Stepwise mutation of a minibinder against a Caldithrix abyssi NTPase

Target, an NTPase from Caldithrix abyssi (possibly a single domain of it): MAIFLLSGPIRSGKTTRLLNWAKTRSDVGGILTPDQNELRVLIDISLNEQFTFQVTEKYENTIPIGRFYFSSDAFQTGRNIIARERRSTKNWLVIDEVGPLELQGQGFEPEISNTIDFFKKQNPAKNLLLVVRQNLLDEALRHYKIDTFQLFEFPAP

Starting binder, 88 residues: QRSVRVTRASMRAYLQLWDIWERLSGNLAAAEREVRRALERFSGDELDELARINEVVRANNRDSSDRPARDFLEFLRDYLRREAARRQ

Folding the sequences together gives this model.
Amino acid sequence: MAIFLLSGPIRSGKTTRLLNWAKTRSDVGGILTPDQNELRVLIDISLNEQFTFQVTEKYENTIPIGRFYFSSDAFQTGRNIIARERRSTKNWLVIDEVGPLELQGQGFEPEISNTIDFFKKQNPAKNLLLVVRQNLLDEALRHYKIDTFQLFEFPAP
Amino acid sequence: QRSVRVTRASMRAYLQLWDIWERLSGNLAAAEREVRRALERFSGDELDELARINEVVRANNRDSSDRPARDFLEFLRDYLRREAARRQ
Repeated sequence: MAIFLLSGPIRSGKTTRLLNWAKTRSDVGGILTPDQNELRVLIDISLNEQFTFQVTEKYENTIPIGRFYFSSDAFQTGRNIIARERRSTKNWLVIDEVGPLELQGQGFEPEISNTIDFFKKQNPAKNLLLVVRQNLLDEALRHYKIDTFQLFEFPAP
Repeated sequence: QRSVRVTRASMRAYLQLWDIWERLSGNLAAAEREVRRALERFSGDELDELARINEVVRANNRDSSDRPARDFLEFLRDYLRREAARRQ
């Protein structure tokens, strides 16, 4: 069982293709953060539930990232989903995505680090799929001490 | 499910080739020349690993609208195929 990375050159539409891929299967869990009406949402893949993630205005319990605002409750929800799915019987655990916050120990952390450590130490009968922007990929691999991995390839249509 | 095992070092080398290409994307001839020059330092085994990486990235980006990215992927595929054939 393996740690998979999905990354690539700019503007690949990875999250939309992942959503479509996950919808055709019953063995995928984890989180996706696609754009919906120009705002990112958080999706619990296993439960097919959606949560407000990016918001348009600052309010109590928002986190600024650049010029945008995100719900701190949604980050906690994402951490809870990751922790739950780490031990599920699903063949795939998807984490979309590892970003600058996570590389600073924030955002969905510590549950991404805990999950990577779990896969390295326990070698569960499942696959971990990490989604990482291309410009952050080398830093993420270094940060999480991932020396070898699999490249994720979308199945043919 | 098909999988391609890669090392961080090979992936870093691949990303460095893309960085060269992107920096020079306004001048295709220069981009090709500099990426070709960078590729000359690699062994046959390293070139084969880069080819496997490039094929996955190509497959995942078949429908991309990013012209410089598509040009890089095609240039790299053609170069690595020719180099593999030459080594036969």

The site combined a target strand (F149, Q150, L151) and its neighbor F4, a helix bearing L137, D138, L141 and R142, and loops around P9 and F152 to F154. The binder's N-terminal segment paired with the target strand, its first helix lay against the target helix, and its third helix reached from L151 to the loops. Nothing was tested at the bench, and all structures and effects on binding were model predictions. Each step mutated the parent, meaning the best binder up to that point.

1. The R5T, L73V form of the binder was predicted to grip the target more tightly, and it became the parent. In the binder's strand, R5 had hydrogen-bonded to target Q150 through its backbone, whereas T5 did so through its side chain. Threonine suits strands and may have steadied the pairing. Position 73, in the fourth helix, had no lasting target contact in either form, but the two mutations could not be credited separately.

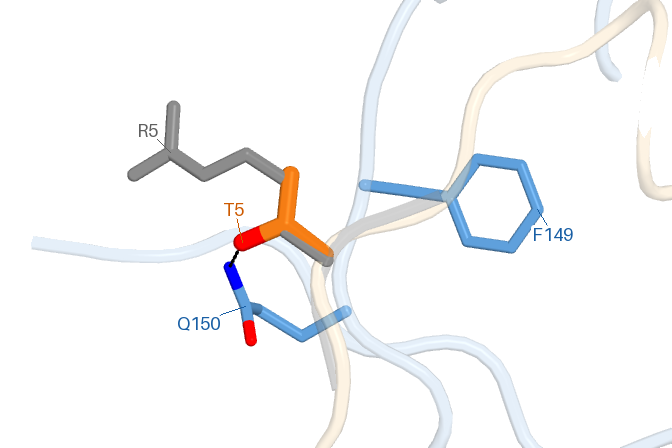
R5T beside target F149 and Q150, with the old side chain gray, the new one orange and target residues blue. Only one of the repeated predictions is pictured each time, with dashes for its possible hydrogen bonds; the text counts only contacts that most of the models share.

2. For R12K with N61D, the predicted binding verdict was neutral, and the parent stood. In the first helix, K12 still rested against target D138 but lacked the arginine's salt bridge. In the third, N61 had packed on target I10, while D61 only grazed target R17. Neither lost interaction appeared essential.

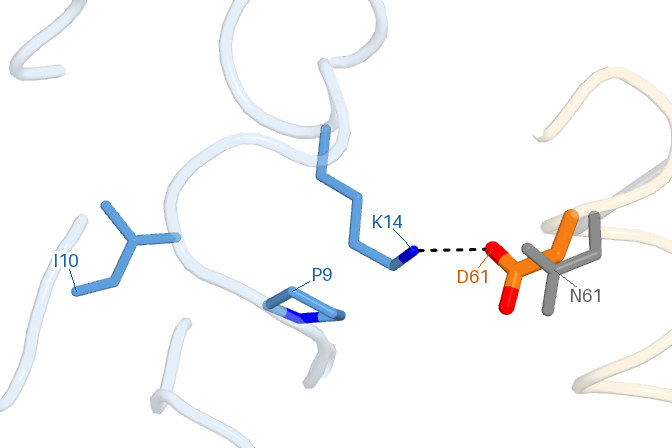
N61D with target P9, I10 and K14.

3. The modelled effect of M11F and A85R on affinity was detrimental. Binder F11 met the same hydrophobic residues as the methionine, target L137, F149 and L151, and position 85 stayed clear of the target. Binder Q1 lost its packing on target F4 and W92. A rigid ring may have fitted less well than a flexible chain, though the contacts did not settle this.

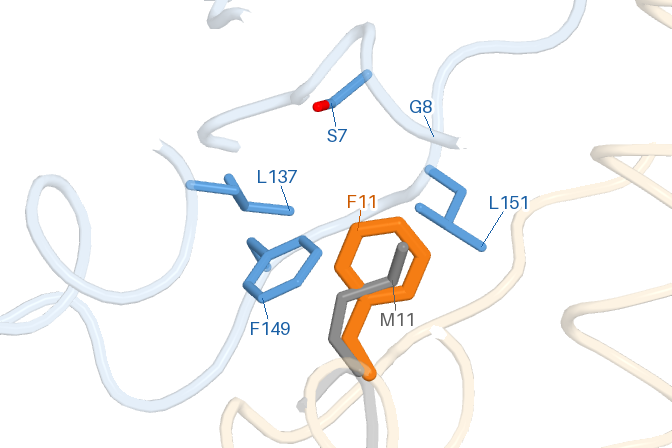
M11F among target L137, F149 and L151.

4. Swapped into the parent, A59L and N60S severely impaired predicted binding. At the end of the third helix, N60 had packed on target I10 and F154 and hydrogen-bonded to the backbone of F152 and F154. S60 kept only a bond from its own backbone to target R17, probably being too short to reach the rest. L59 also gave up most of the alanine's contact with target E153.

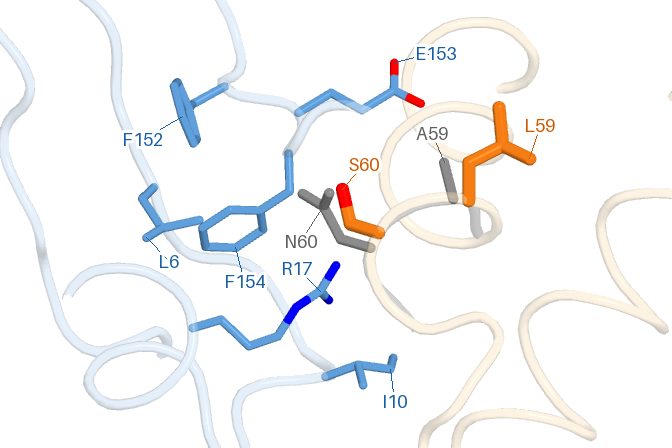
N60S and A59L with target I10, R17, F152, E153 and F154.

5. Here W18Y and A59K kept computed binding steady and were not retained. In the first helix, Y18 preserved the tryptophan's packing on target P9 and added Q134, so a smaller aromatic ring seemed adequate. K59 scarcely met target E153, against which the alanine had rested, and formed no salt bridge despite the opposite charges.

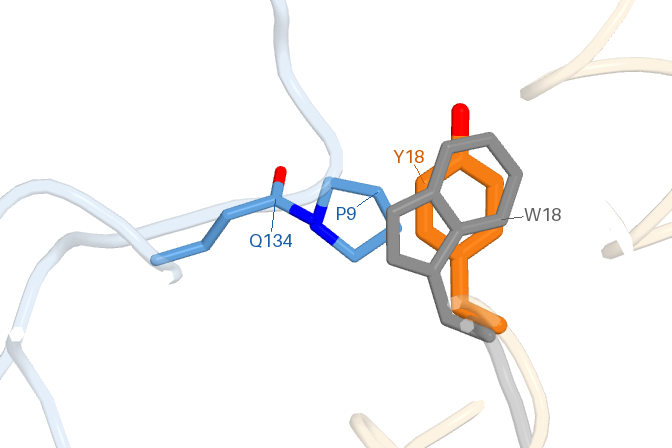
W18Y with target P9 and Q134.

6. The R8N, D66P form was predicted to hold the target far less tightly. At the start of the first helix, R8 had formed a salt bridge with target D138 and packed on L141, R142 and D147. N8 kept L141 and D147 and hydrogen-bonded to the backbone of I146, but lost D138 and R142. The missing bridge was a plausible cause, although proline, which ended a faint contact with target R11, may also have strained the binder's loop.

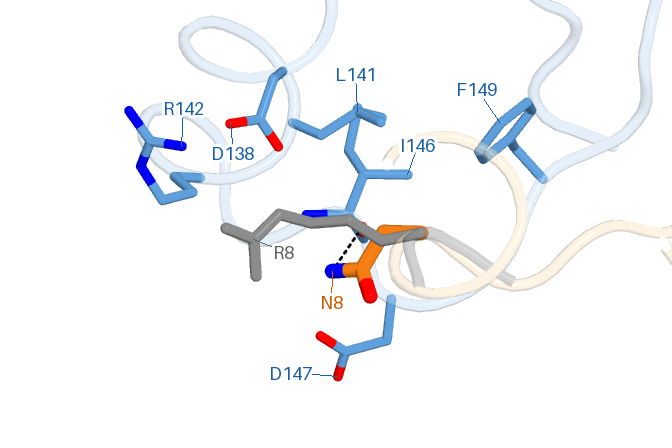
R8N with target D138, L141, R142, I146 and D147.

7. For R8N combined with N60W, the computed verdict was strongly unfavorable. N8 again lost the bridge to target D138. W60 still hydrogen-bonded to the backbone of target F152, but left I10 and F154 for L5, L6, S7 and L151. The bulky ring apparently needed a different berth, and its new packing did not rescue the pair.

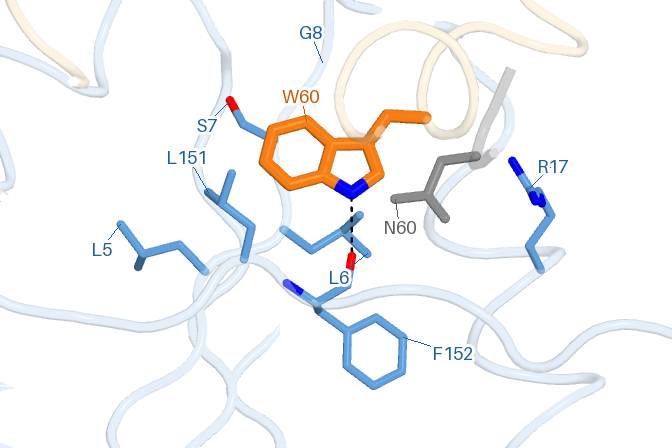
N60W with target L5, L6, S7, L151 and F152.

8. From S3R and T5I, no effect on affinity was expected, and the parent was kept. Binder S3 and T5 had both hydrogen-bonded to target Q150; R3 merely brushed it, while I5 packed against it. Those bonds seemed replaceable, perhaps because isoleucine, like threonine, is β-branched and favors a strand.

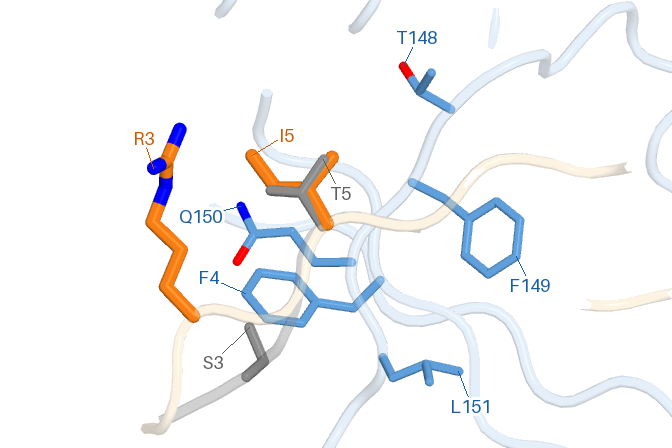
T5I and S3R with target F4, F149, Q150 and L151.

9. Introduced into the parent, S43T and R62E did not alter predicted binding. Both lay in binder loops. Position 43 had no stable target contact before or after, and E62 lost only the arginine's glancing approach to target A156 and P157. This edge of the interface apparently tolerated a charge reversal.

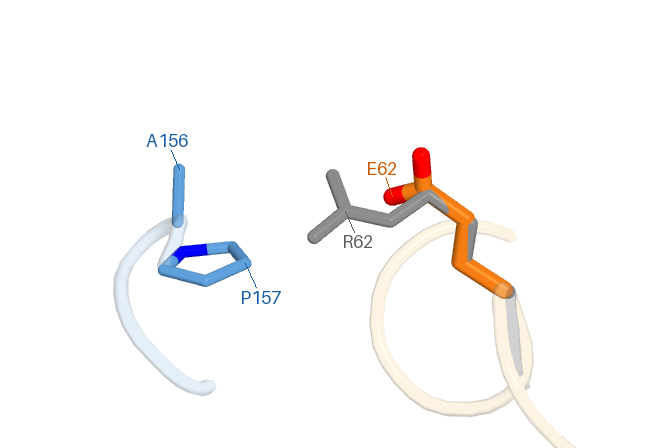
R62E with target A156 and P157.

10. Here R2Q and R8W lowered modelled binding sharply. Binder position 2 hardly engaged target E153 in either form. W8 packed on target D138, L141, R142 and D147 and even hydrogen-bonded to D138, but could not supply a salt bridge, suggesting that bulk was no substitute for charge. Binder Q1 also lost contacts with target F4, W92 and E153.

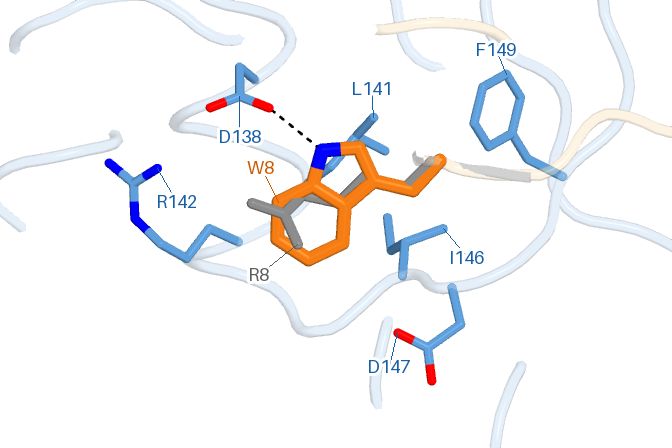
R8W with target D138, L141, R142 and D147.

11. The Q1N, R12M form was predicted to grip the target just as tightly and was set aside. Binder Q1 had packed on target F4, W92 and F152 and bonded to the backbone of E153, whereas N1 only skimmed E153. M12 traded the salt bridge to target D138 for packing on L137 as well as D138. As in step 2, that bridge looked dispensable.

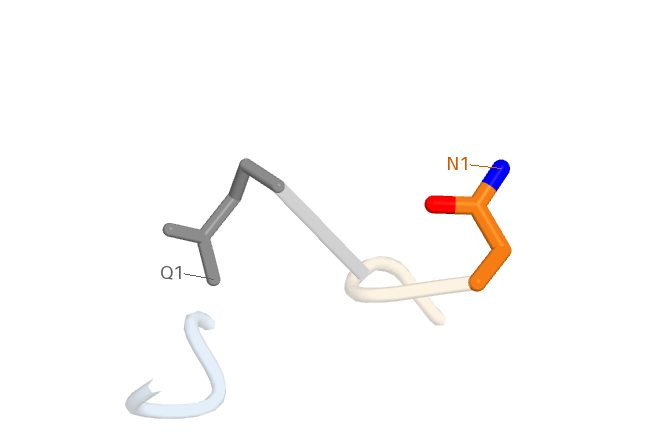
Q1N, with the old binder laid onto the new pose and no target residue near enough to be drawn.

12. For I53F with N60K, the predicted verdict was strongly unfavorable. The complex could not be modelled with confidence, so the new contacts were unknown. In the parent's third helix, I53 had packed on target L151 and N60 had bonded to the backbone of F152 and F154. A larger ring or a long, charged chain could have upset either arrangement.

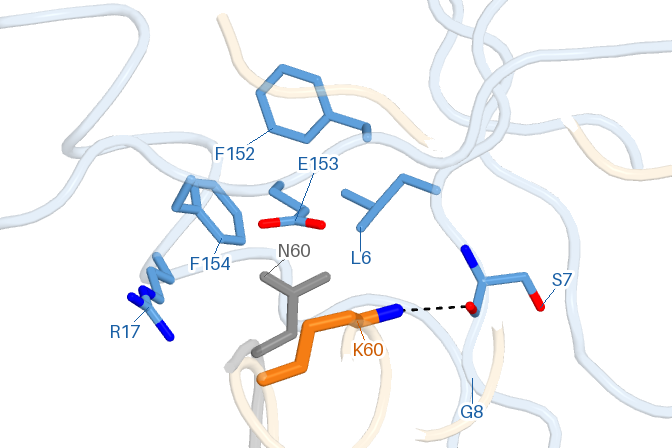
N60K with target R17, F152, E153 and F154.

13. The computed effect of L15Q and N60H on affinity was detrimental. In the first helix, Q15 touched target Q134 in place of the leucine's hydrophobic partner, L137. H60 retained packing on target I10 and F154 and the bond to the F154 backbone, but lost the bond to F152. This partial mimicry might explain a milder decline than with other replacements of N60. New salt bridges from binder E22 and D66 to target R11 did not make up the deficit.

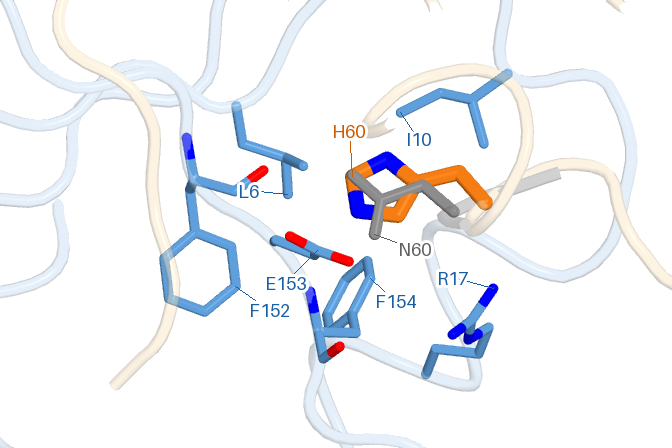
N60H with target I10, R17, F152, E153 and F154.

14. Placed in the parent, R8N and A59K greatly impaired modelled binding. N8 once more gained a bond to the backbone of target I146 and lost the bridge to D138, while K59 made only marginal contact with target E153. Since A59K had been tolerated alongside W18Y in step 5, R8N was the likelier cause.

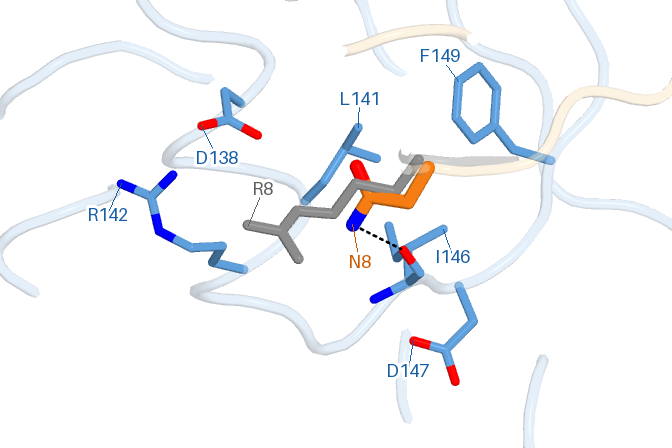
R8N with target D138, L141, R142, I146 and D147.

15. Here R8L and M11W lowered predicted binding by a wide margin. L8 kept only target L141, losing both the bridge to D138 and the backbone pairing with D147. W11 retained the methionine's partners and extended to target S7 and G8, while binder L15 came off L137. Crowding by the ring may have compounded the losses at position 8.

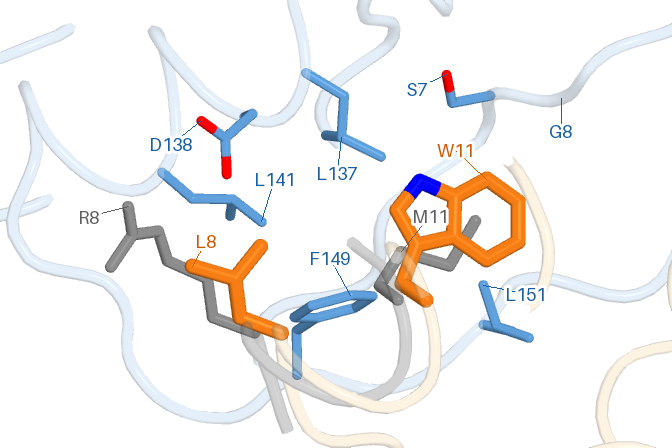
R8L and M11W with target S7, G8, L137, D138, L141, F149 and L151.

16. The S3L, S10D form was predicted to grip the target more tightly, and it became the parent. Just ahead of the binder's strand, L3 exchanged the serine's hydrogen bond to target Q150 for packing on F4 and Q150, plausibly covering the aromatic ring. Position 10 had no lasting target contact, although aspartate near the start of a helix can stabilize it. Neither mutation was tried alone.

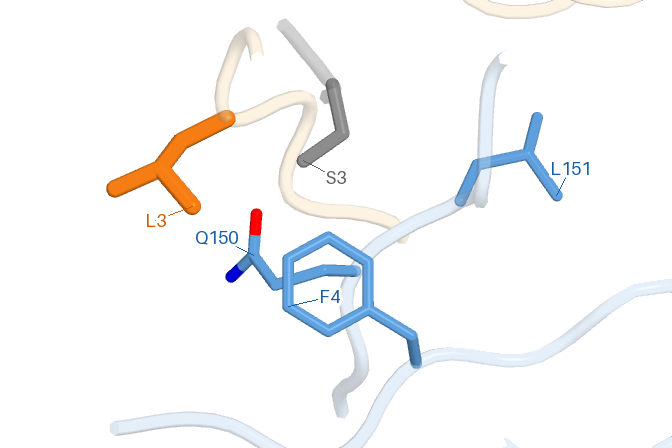
S3L with target F4, Q150 and L151.

17. For W18M with V56K, the modelled verdict was unfavorable. M18 left target P9 for Q134. In the third helix, V56 had packed on target L151 and E153; K56 kept L151, bonded to its backbone and formed a salt bridge with E153. Elsewhere, however, binder V4 lost its backbone pairing with target L151, and binder R8 its bridge to D138. The new polar contacts may have come at the expense of more valuable ones.

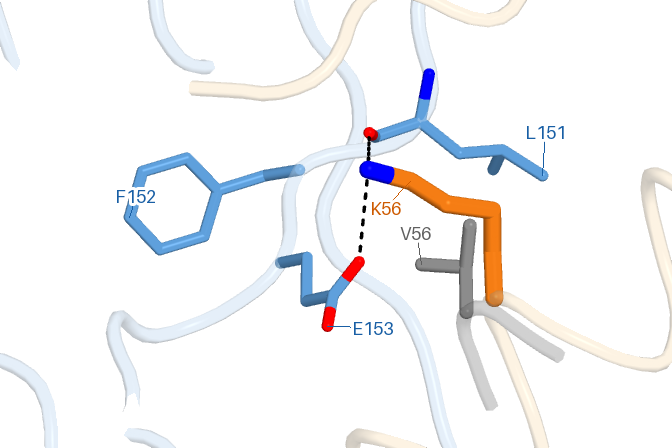
V56K with target L151, F152 and E153.

18. The predicted effect of R8K and R12E on affinity was detrimental. K8 stayed on target L141 and kept the backbone pairing with D147, but made no bridge to D138 despite its charge. Binder R12, which in this parent only packed on D138, gave way to a glutamate that set like charges together. Both the lost bridge and the repulsion could have contributed.

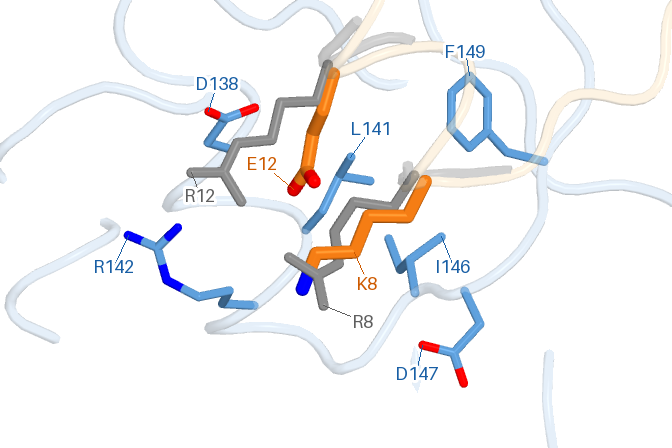
R8K and R12E with target D138, L141, R142 and D147.

The best design overall came from step 16 and carried S3L, R5T, S10D and L73V. It was predicted to bind better than the starting binder, with a confidently modelled interface.

Final binder: QRLVTVTRADMRAYLQLWDIWERLSGNLAAAEREVRRALERFSGDELDELARINEVVRANNRDSSDRPARDFVEFLRDYLRREAARRQ

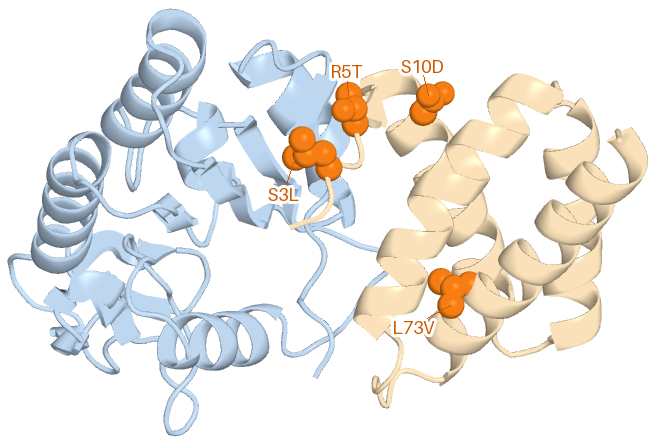
The final complex, with the target pale blue, the binder pale orange and side chains that differ from the start as orange spheres.

The predictions favored a binder whose backbone paired with target D147, F149 and L151, flanked by two particular side chains. One was arginine at binder position 8, bridging to target D138 while lying along L141 and R142. The other was asparagine at position 60, whose compact amide bonded to the backbone of target F152 and F154. Every design replacing either fared worse, although each also carried a second mutation.

Around these, the models favored methionine at binder position 11 against target L137, F149 and L151, leucine at 15 against L137, an aromatic ring at 18 against P9, and compact hydrophobic residues at 53 and 56 against L151. Leucine at 3 and threonine at 5, facing target F4 and Q150, accompanied the predicted gains, while positions 1, 61 and 62 appeared tolerant. The predictions argued against large rings at 8, 11 and 60, an acidic residue beside target D138, and new salt bridges gained at the cost of the strand pairing or the bonds made by R8 and N60.